An antibody Fv against a SmpA/OmlA domain lipoprotein

The starting design was an antibody Fv of 228 residues for which no reliable docking position could be predicted. Its target was a lipoprotein SmpA/OmlA domain-containing protein from Oxalobacteraceae, possibly a single domain of it. All structures and outcomes here were computed, not measured.

Target: MINRRWLTIAALAALLLSGCATRAPEPGTSVAEARFDALVVPGRTTRAELLAAFGPTKTVRFDSGMEAWLYTTPAAGGRHTELVLLLGRDGIVTKMRKRPPYPTDPRGD

Starting design: VH: QVQLQESGPGLVKPSETLSLTCSVSGASISSFVLIWIRQPAGKGLEWIGRFLSQGSANYNPSLRSRVTMSVDTSKNQFSLKLTSVTAADTAVYYCARGDLTLLTGYGIDYWGQGTLVTVSS VL: DIQMTQSPATLSASVGDRVSITCRASQSIDNYVAWYQQKPGKAPKLLIYKVSLLASGVPSRFSGSGSGSEFTLTISSLQPDDFAIYYCQQDQHLEDTFGQGTKVEIK

Backbone model:
Amino acid sequence: MINRRWLTIAALAALLLSGCATRAPEPGTSVAEARFDALVVPGRTTRAELLAAFGPTKTVRFDSGMEAWLYTTPAAGGRHTELVLLLGRDGIVTKMRKRPPYPTDPRGD
Amino acid sequence: QVQLQESGPGLVKPSETLSLTCSVSGASISSFVLIWIRQPAGKGLEWIGRFLSQGSANYNPSLRSRVTMSVDTSKNQFSLKLTSVTAADTAVYYCARGDLTLLTGYGIDYWGQGTLVTVSS
Amino acid sequence: DIQMTQSPATLSASVGDRVSITCRASQSIDNYVAWYQQKPGKAPKLLIYKVSLLASGVPSRFSGSGSGSEFTLTISSLQPDDFAIYYCQQDQHLEDTFGQGTKVEIK
């Protein structure tokens, strides 16, 4: 019998590939803000820890080799707060900022 | 090498929508922070907003209710819309990009030449 | 938001002078400060980023310093090409602001 933990990891990996394959992904991966705030410590939190806790999300890779990772968390009115992480080339979070929903944002759900 | 060029109507009537497009050559817009700045004649620079091609934009609070930015990665272009314009919106509009201007203070290293938009009856 | 206040508004100087321009933030900020030079009819040009790092191709007579809420651009020996308007910019949070500008003009 296949280990249930292994099947969960495989399912998460499949979701990763599906998210990365979309041409114009919608909002970044949704996460619980309390869990995000508890895990993310600038200067310490790693790429691997983010993937294990929250899974893949929208990314922007800069020419410098740094990356921006864009998670979301639900906000009022079917809108989202965007959780913006800057990762260094060493795969460690260097900064985090929260972008609240704006009146001109498209309504999500 | 990297070049940015603003395009759009130079004259816009009051209460209408100002629409501008920035065409980028020599680099993919997916790799940079995308920025709009404006400057009224004889006045200082005013940051309008910044945008990641796959993320949400951040806007100047004083303009936030009237501004949207968007991107078309297939054309390597990004755009600005500013609704309900008045004479106060007359300015030179610049598109720009930065490698790491999001969260890092790396500055805005490439600017378009600027385009004058006049709001007049 | 964070306001950036430049001083002086205008600075009259001669070629060879050492000049300094100050930018004050309305609250303490980290090293997310840049400086730009703008000549008439031209787009701004990045001079300095992260308070003190020179952008590519910028002469070493330009320098930046500061921390907390006060930041300074210094030109150690003013050259004819340096008569322009200078702007500071903060990028501490998700909403940037520019200072109102300092015009450096010939005495």
């Amino acid at each position: 019998m296949i280990n249930r933990r292994w099947l969960t990891i495989a399912a998460l990996a499949a979701l990763l590939l599906s998210g990365c394959a979309t041409r114009a992904p919608e909002p970044g991966t949704s996460v619980a803000e309390a869990r995000f705030d508890a895990l993310v410590v600038p200067g310490r939190t790693t790429r691997a820890e983010l993937l294990a806790a929250f899974g893949p999300t929208k990314t922007v890779r800069f020419d410098s080799g740094m990356e921006a990772w864009l998670y979301t968390t639900p906000a009022a009115g079917g809108r989202h707060t965007e959780l913006v992480l800057l990762l260094g080339r060493d795969g460690i979070v260097t900064k985090m900022r929260k972008r609240p929903p704006y009146p001109t944002d498209p309504r999500g759900d | 090498q990297v070049q940015l060029q603003e395009s759009g109507p130079g004259l816009v009537k009051p209460s209408e929508t100002l629409s501008l497009t920035c065409s980028v050559s020599g680099a993919s817009i997916s790799s940079f922070v995308l920025i709009w700045i404006r400057q009224p004649a004889g006045k200082g620079l005013e940051w309008i907003g910044r945008f990641l091609s796959q993320g949400s934009a951040n806007y100047n609070p004083s303009l936030r209710s009237r501004v949207t930015m968007s991107v078309d990665t297939s054309k390597n272009q990004f755009s600005l819309k500013l609704t309900s314009v008045t004479a106060a919106d007359t300015a030179v509009y610049y598109c720009a990009r930065g490698d790491l201007t999001l969260l890092t203070g790396y500055g805005i290293d490439y600017w378009g030449q600027g385009t004058l938009v006049t709001v007049s009856s | 938001d964070i306001q950036m206040t430049q001083s002086p508004a205008t600075l009259s100087a001669s070629v060879g002078d050492r000049v300094s321009i100050t930018c004050r933030a309305s609250q303490s900020i980290d090293n997310y400060v840049a400086w730009y030079q703008q000549k008439p009819g031209k787009a701004p040009k990045l001079l300095i980023y992260k308070v003190s790092l020179l952008a590519s191709g910028v002469p070493s007579r330009f320098s930046g310093s500061g921390s907390g809420s006060e930041f300074t651009l210094t030109i150690s020996s003013l050259q004819p090409d340096d008569f322009a308007i200078y702007y500071c910019q903060q990028d501490q949070h998700l909403e940037d602001t520019f200072g109102q500008g300092t015009k450096v003009e010939i005495k």

Numbering is sequential along each chain, and antibody residues are marked VH or VL. Each mutant was made from, and compared with, the best design so far, called the incumbent.

When VH N58F+Y59V was introduced into the starting design, predicted binding improved greatly. CDR-H2 now had a defined seat. VH F58 lay against target V84 and R99, while VH V59 rested on target Y102 and hydrogen-bonded to it through its backbone. An aromatic ring suits a valine and the long stem of an arginine, but neither mutation could be credited alone. This mutant became the incumbent.

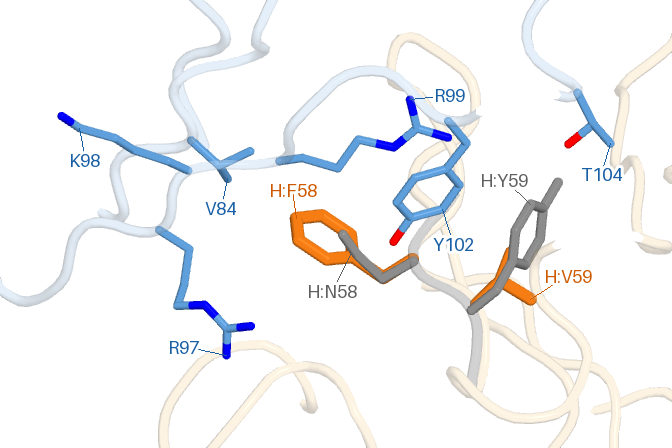
VH N58F+Y59V near target V84, R99 and Y102, with old side chains gray, new ones orange and target residues blue. Each close-up shows one of several predicted models, with close polar atoms joined by dashes; the text follows the consensus of the predictions, so the two can differ.

Modelled binding after VH Q54V moved upward. The CDR-H2 glutamine had hydrogen-bonded to target K58 and T59 and lain against K58 and V60. Valine gave up those bonds but, in a shifted pose, added packing against target A68 and L70. This nonpolar patch of strands probably suited a compact hydrocarbon better than an amide. The mutation was carried forward.

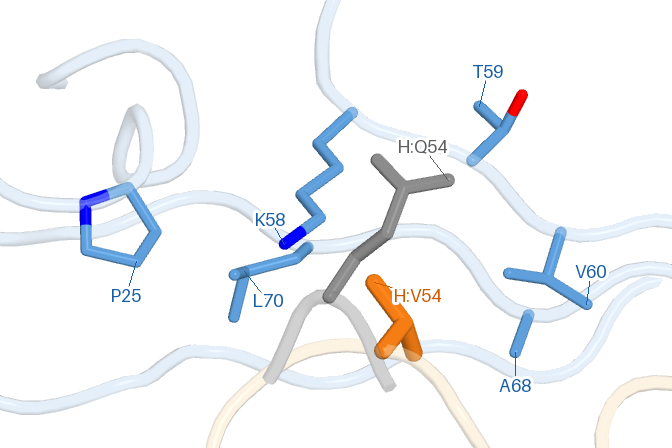
VH Q54V among target K58, T59, V60, A68 and L70.

VH S31V did essentially nothing to predicted binding. In CDR-H1, serine had only grazed target F62 and D63, and valine merely extended that light touch to R61. The incumbent stood.

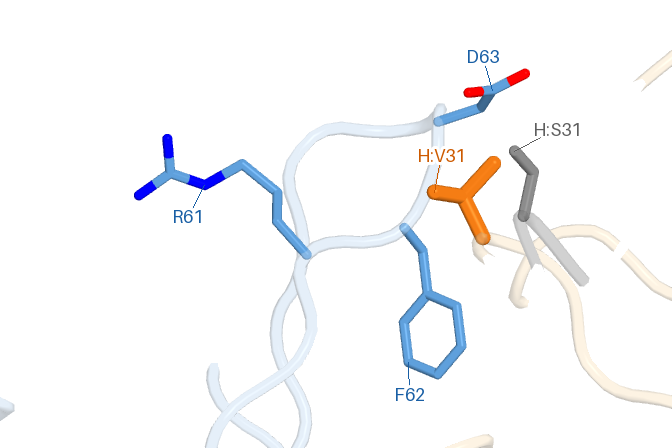
VH S31V beside target R61, F62 and D63.

For VH A57Q + VL L94Y, the computed result was a loss relative to the incumbent. VH 57 kept its backbone hydrogen bond to target R99. In CDR-L3, leucine had packed against target L86 and R97, whereas tyrosine left L86 and reached K98, bonding to its backbone. The pose shifted, parting VH V54 from target A68 and VH F58 from target R97. The larger ring may have fitted poorly, although its effect was not isolated. Both mutations were dropped.

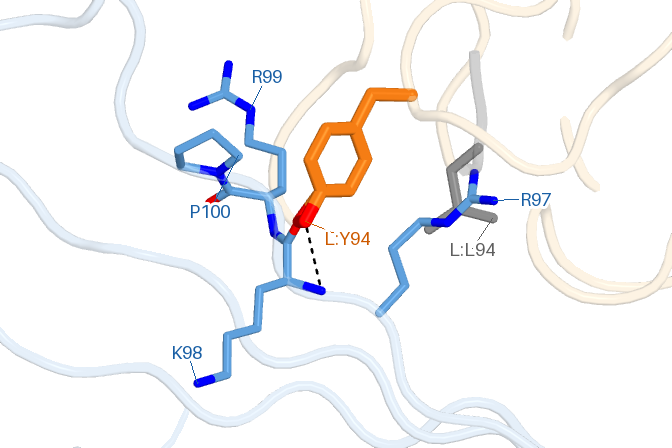
VL L94Y near target R97 and K98, with the old binder laid onto the new pose.

When VL D91G was introduced, predicted binding held steady. Glycine removed a CDR-L3 salt bridge with target K95 but preserved the backbone hydrogen bond, and VL Q92 gained one to the same lysine. The charge pair thus seemed dispensable, or was compensated. The incumbent was unchanged.

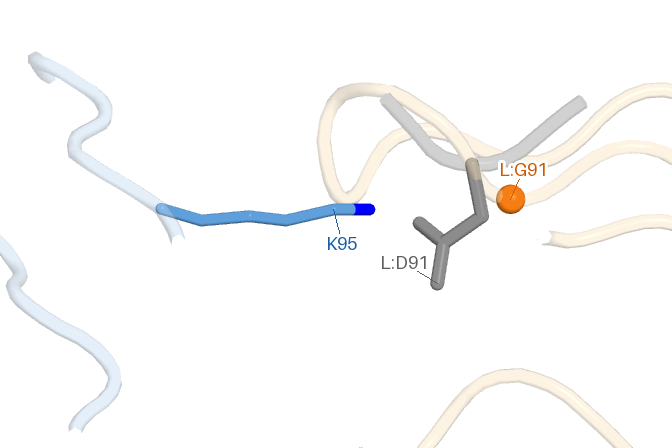
VL D91G beside target K95.

Modelled binding after VH L103F moved neither up nor down. The CDR-H3 leucine had lain against target R89, while phenylalanine settled on V84, L85, L86, K95 and R97. The pose shifted, however, and VH S53 and V54 lost their packing on target V60 and A68, respectively. Gains in one loop may have been paid for in another, and the mutation was not kept.

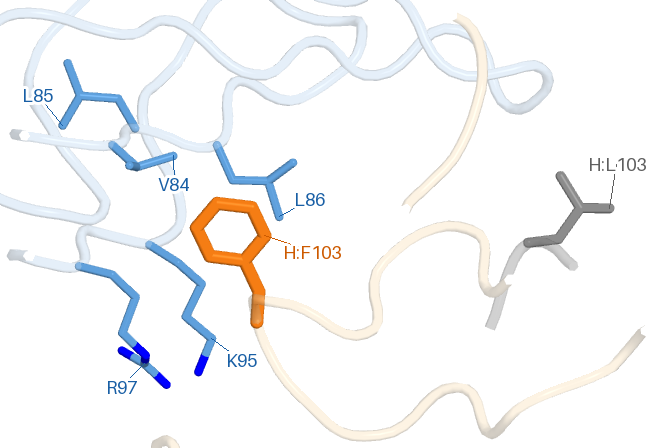
VH L103F near target V84, L86, K95 and R97, with the old binder laid onto the new pose.

VH S56R improved predicted binding. In CDR-H2, serine had bonded to target E82 through both backbone and hydroxyl, and had touched R99. Arginine kept the backbone bond, lay along E82 and R99, and reached a salt bridge with D105 in a target loop. The acidic neighbours apparently outweighed repulsion from R99. This mutant became the incumbent.

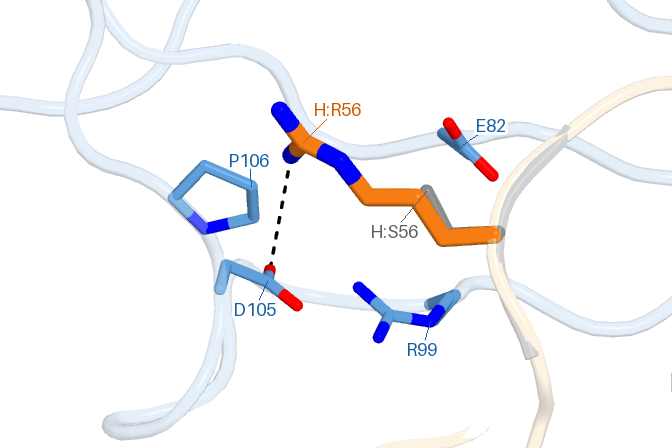
VH S56R among target E82, R99 and D105.

For VH Y106A + VL L94I, the computed result was parity with the incumbent. The CDR-H3 tyrosine had only brushed target K95, and alanine made no lasting contact. Isoleucine at VL 94 covered target L86, K95 and R97 just as leucine had. A marginal contact was lost and an aliphatic one conserved, and neither mutation was retained.

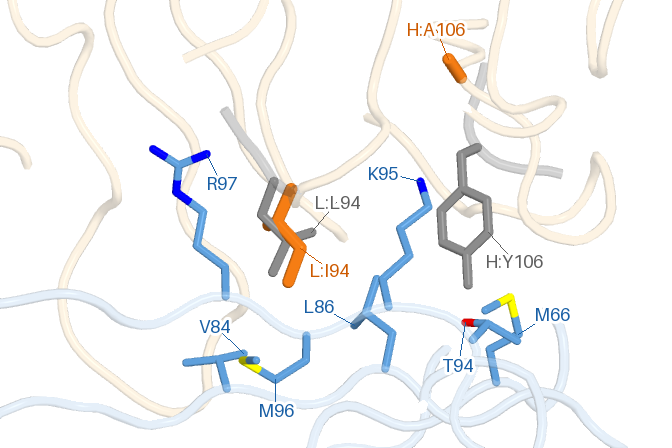
VH Y106A + VL L94I near target L86, K95 and R97.

When VH G55L was introduced, predicted binding declined sharply. The CDR-H2 glycine had sat lightly against target L70 and E82. Leucine spread across target K58, T59, V60, A68, W69 and L70 and made a backbone bond to K58. Yet the pose shifted, taking VH V54 off target T59 and A68, and VH V33 off target F62. The loop probably needed glycine's small size or backbone freedom, and the incumbent stood.

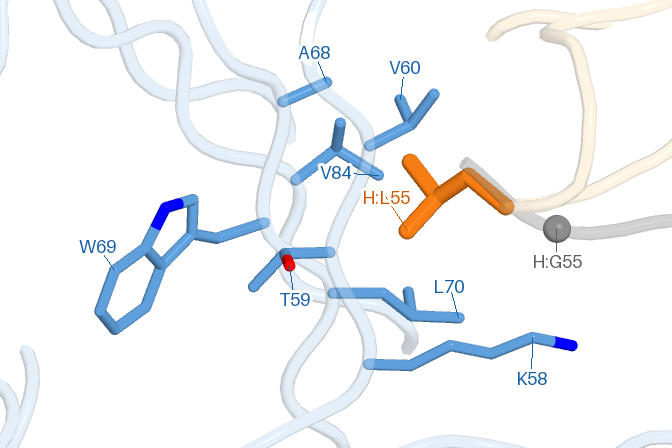
VH G55L near target K58, V60, A68 and L70, with the old binder laid onto the new pose.

Modelled binding after VH Y106F stayed level. Without the hydroxyl, the ring went from skimming target K95 to packing against K95 and L86. The closer contact brought no evident benefit, and tyrosine was kept.

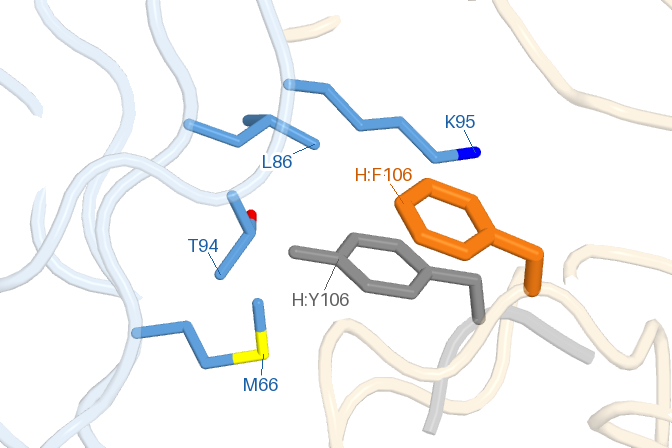
VH Y106F beside target L86 and K95.

VL H93D made essentially no difference to predicted binding. The CDR-L3 histidine had rested on target R97. Aspartate bonded to that residue through its backbone but formed no salt bridge, and VL E95 lost its packing there. Placing an acid near an arginine was not enough to replace the incumbent.

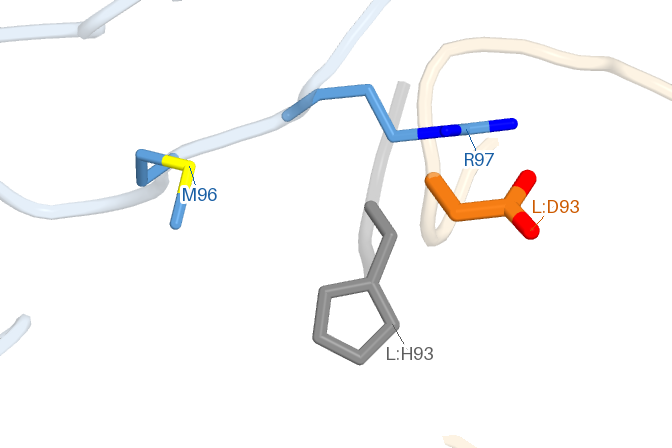
VL H93D beside target M96 and R97.

For VH S30R+L100D, the computed result was a large loss. In CDR-H1, serine had scarcely reached target V60, whereas arginine made a salt bridge and a backbone bond with D63. In CDR-H3, aspartate traded leucine's packing on target M66 for a hydrogen bond to S64. The pose shifted, and VH S53 and V54 both left target V60. The new polar contacts seemingly could not replace the nonpolar ones, though blame could not be divided. The pair was discarded.

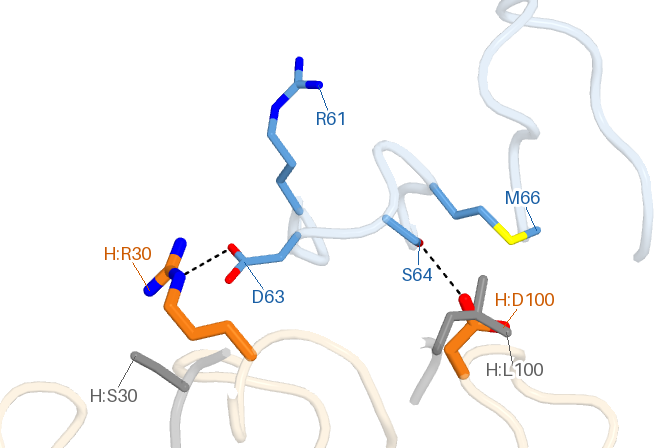
VH S30R+L100D near target D63, S64 and M66.

When VH F58R + VL L94F was introduced, predicted binding fell steeply. Arginine at VH 58 stayed against target R99 and bonded to the K98 backbone, but gave up phenylalanine's packing on V84 and R97. The new ring at VL 94 exchanged target L86 for V84, and VL E95 lost its salt bridge with target R97. A positive charge among arginines was a plausible cause, but the ring may also have contributed. Neither mutation was kept.

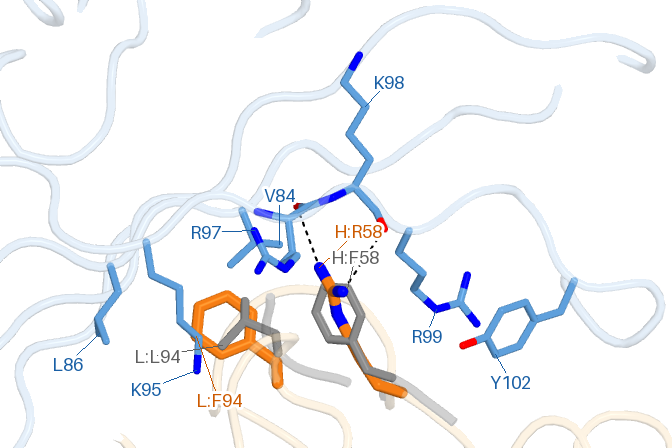
VH F58R + VL L94F among target V84, L86, R97, K98 and R99.

Modelled binding after VH R56M moved downward. Methionine lay against target V60, A68, L70 and V84, abandoning arginine's backbone bond to E82 and salt bridge with D105. Together with the earlier gain over serine, this suggested that the position benefited from length combined with positive charge. Arginine remained.

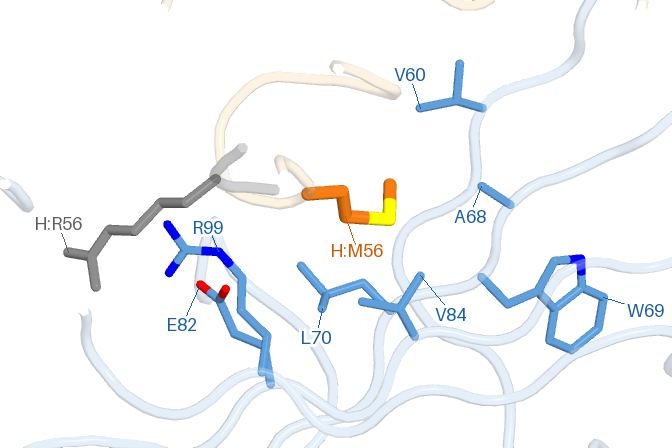
VH R56M near target V60, A68, L70, E82 and V84.

VH Y106I left predicted binding essentially unchanged. Like tyrosine, isoleucine made only glancing contact with target K95. With the alanine and phenylalanine mutants, this suggested a tolerant position at the rim of the interface. The incumbent stood.

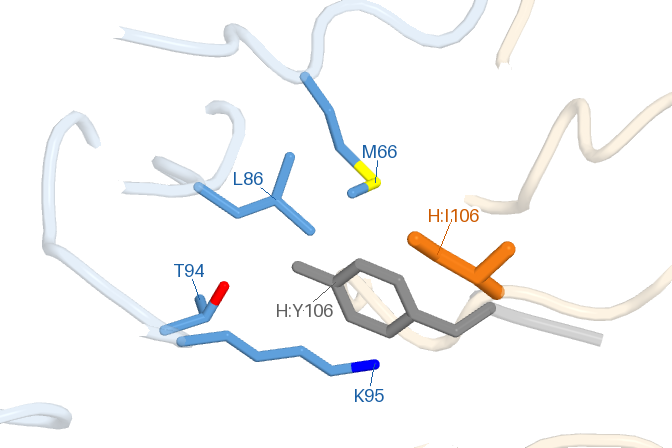
VH Y106I near target L86 and K95.

The best design overall carried VH Q54V+S56R+N58F+Y59V, all in CDR-H2. It had a confidently modelled interface and was predicted to bind far better than the starting design.

Final design: VH: QVQLQESGPGLVKPSETLSLTCSVSGASISSFVLIWIRQPAGKGLEWIGRFLSVGRAFVNPSLRSRVTMSVDTSKNQFSLKLTSVTAADTAVYYCARGDLTLLTGYGIDYWGQGTLVTVSS VL: DIQMTQSPATLSASVGDRVSITCRASQSIDNYVAWYQQKPGKAPKLLIYKVSLLASGVPSRFSGSGSGSEFTLTISSLQPDDFAIYYCQQDQHLEDTFGQGTKVEIK

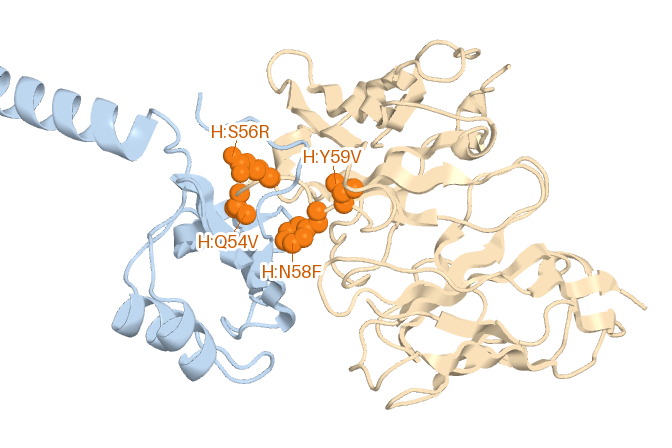
The final complex, with the target pale blue, the binder pale orange and side chains that differ from the start as orange spheres.

The predictions favored a binder that laid CDR-H2 across the target's strands. They favored a compact nonpolar side chain at VH 54 for target V60, A68 and L70, glycine at VH 55, and arginine at VH 56 for target E82 and D105. VH F58 and V59, favored as a pair, supplied a ring for target V84, R97 and R99 and a small hydrophobe for Y102. Backbone bonds from VH 57, 59 and 67 held target R99, Y102 and T104. Around this core, VH V33 covered target F62 and VH L100 covered M66, while an aliphatic residue at VL 94 met target L86, K95 and R97, and VL E95 paired with R97. VH 31, 103 and 106 and VL 91 and 93 tolerated the substitutions tried.

The predictions disfavored bulk at VH 55 and an uncharged methionine at VH 56. Less certainly, because these came only in pairs, they disfavored rings at VL 94 and charges at VH 58 or 100. New contacts brought no predicted gain when they pulled VH V54 off its nonpolar patch.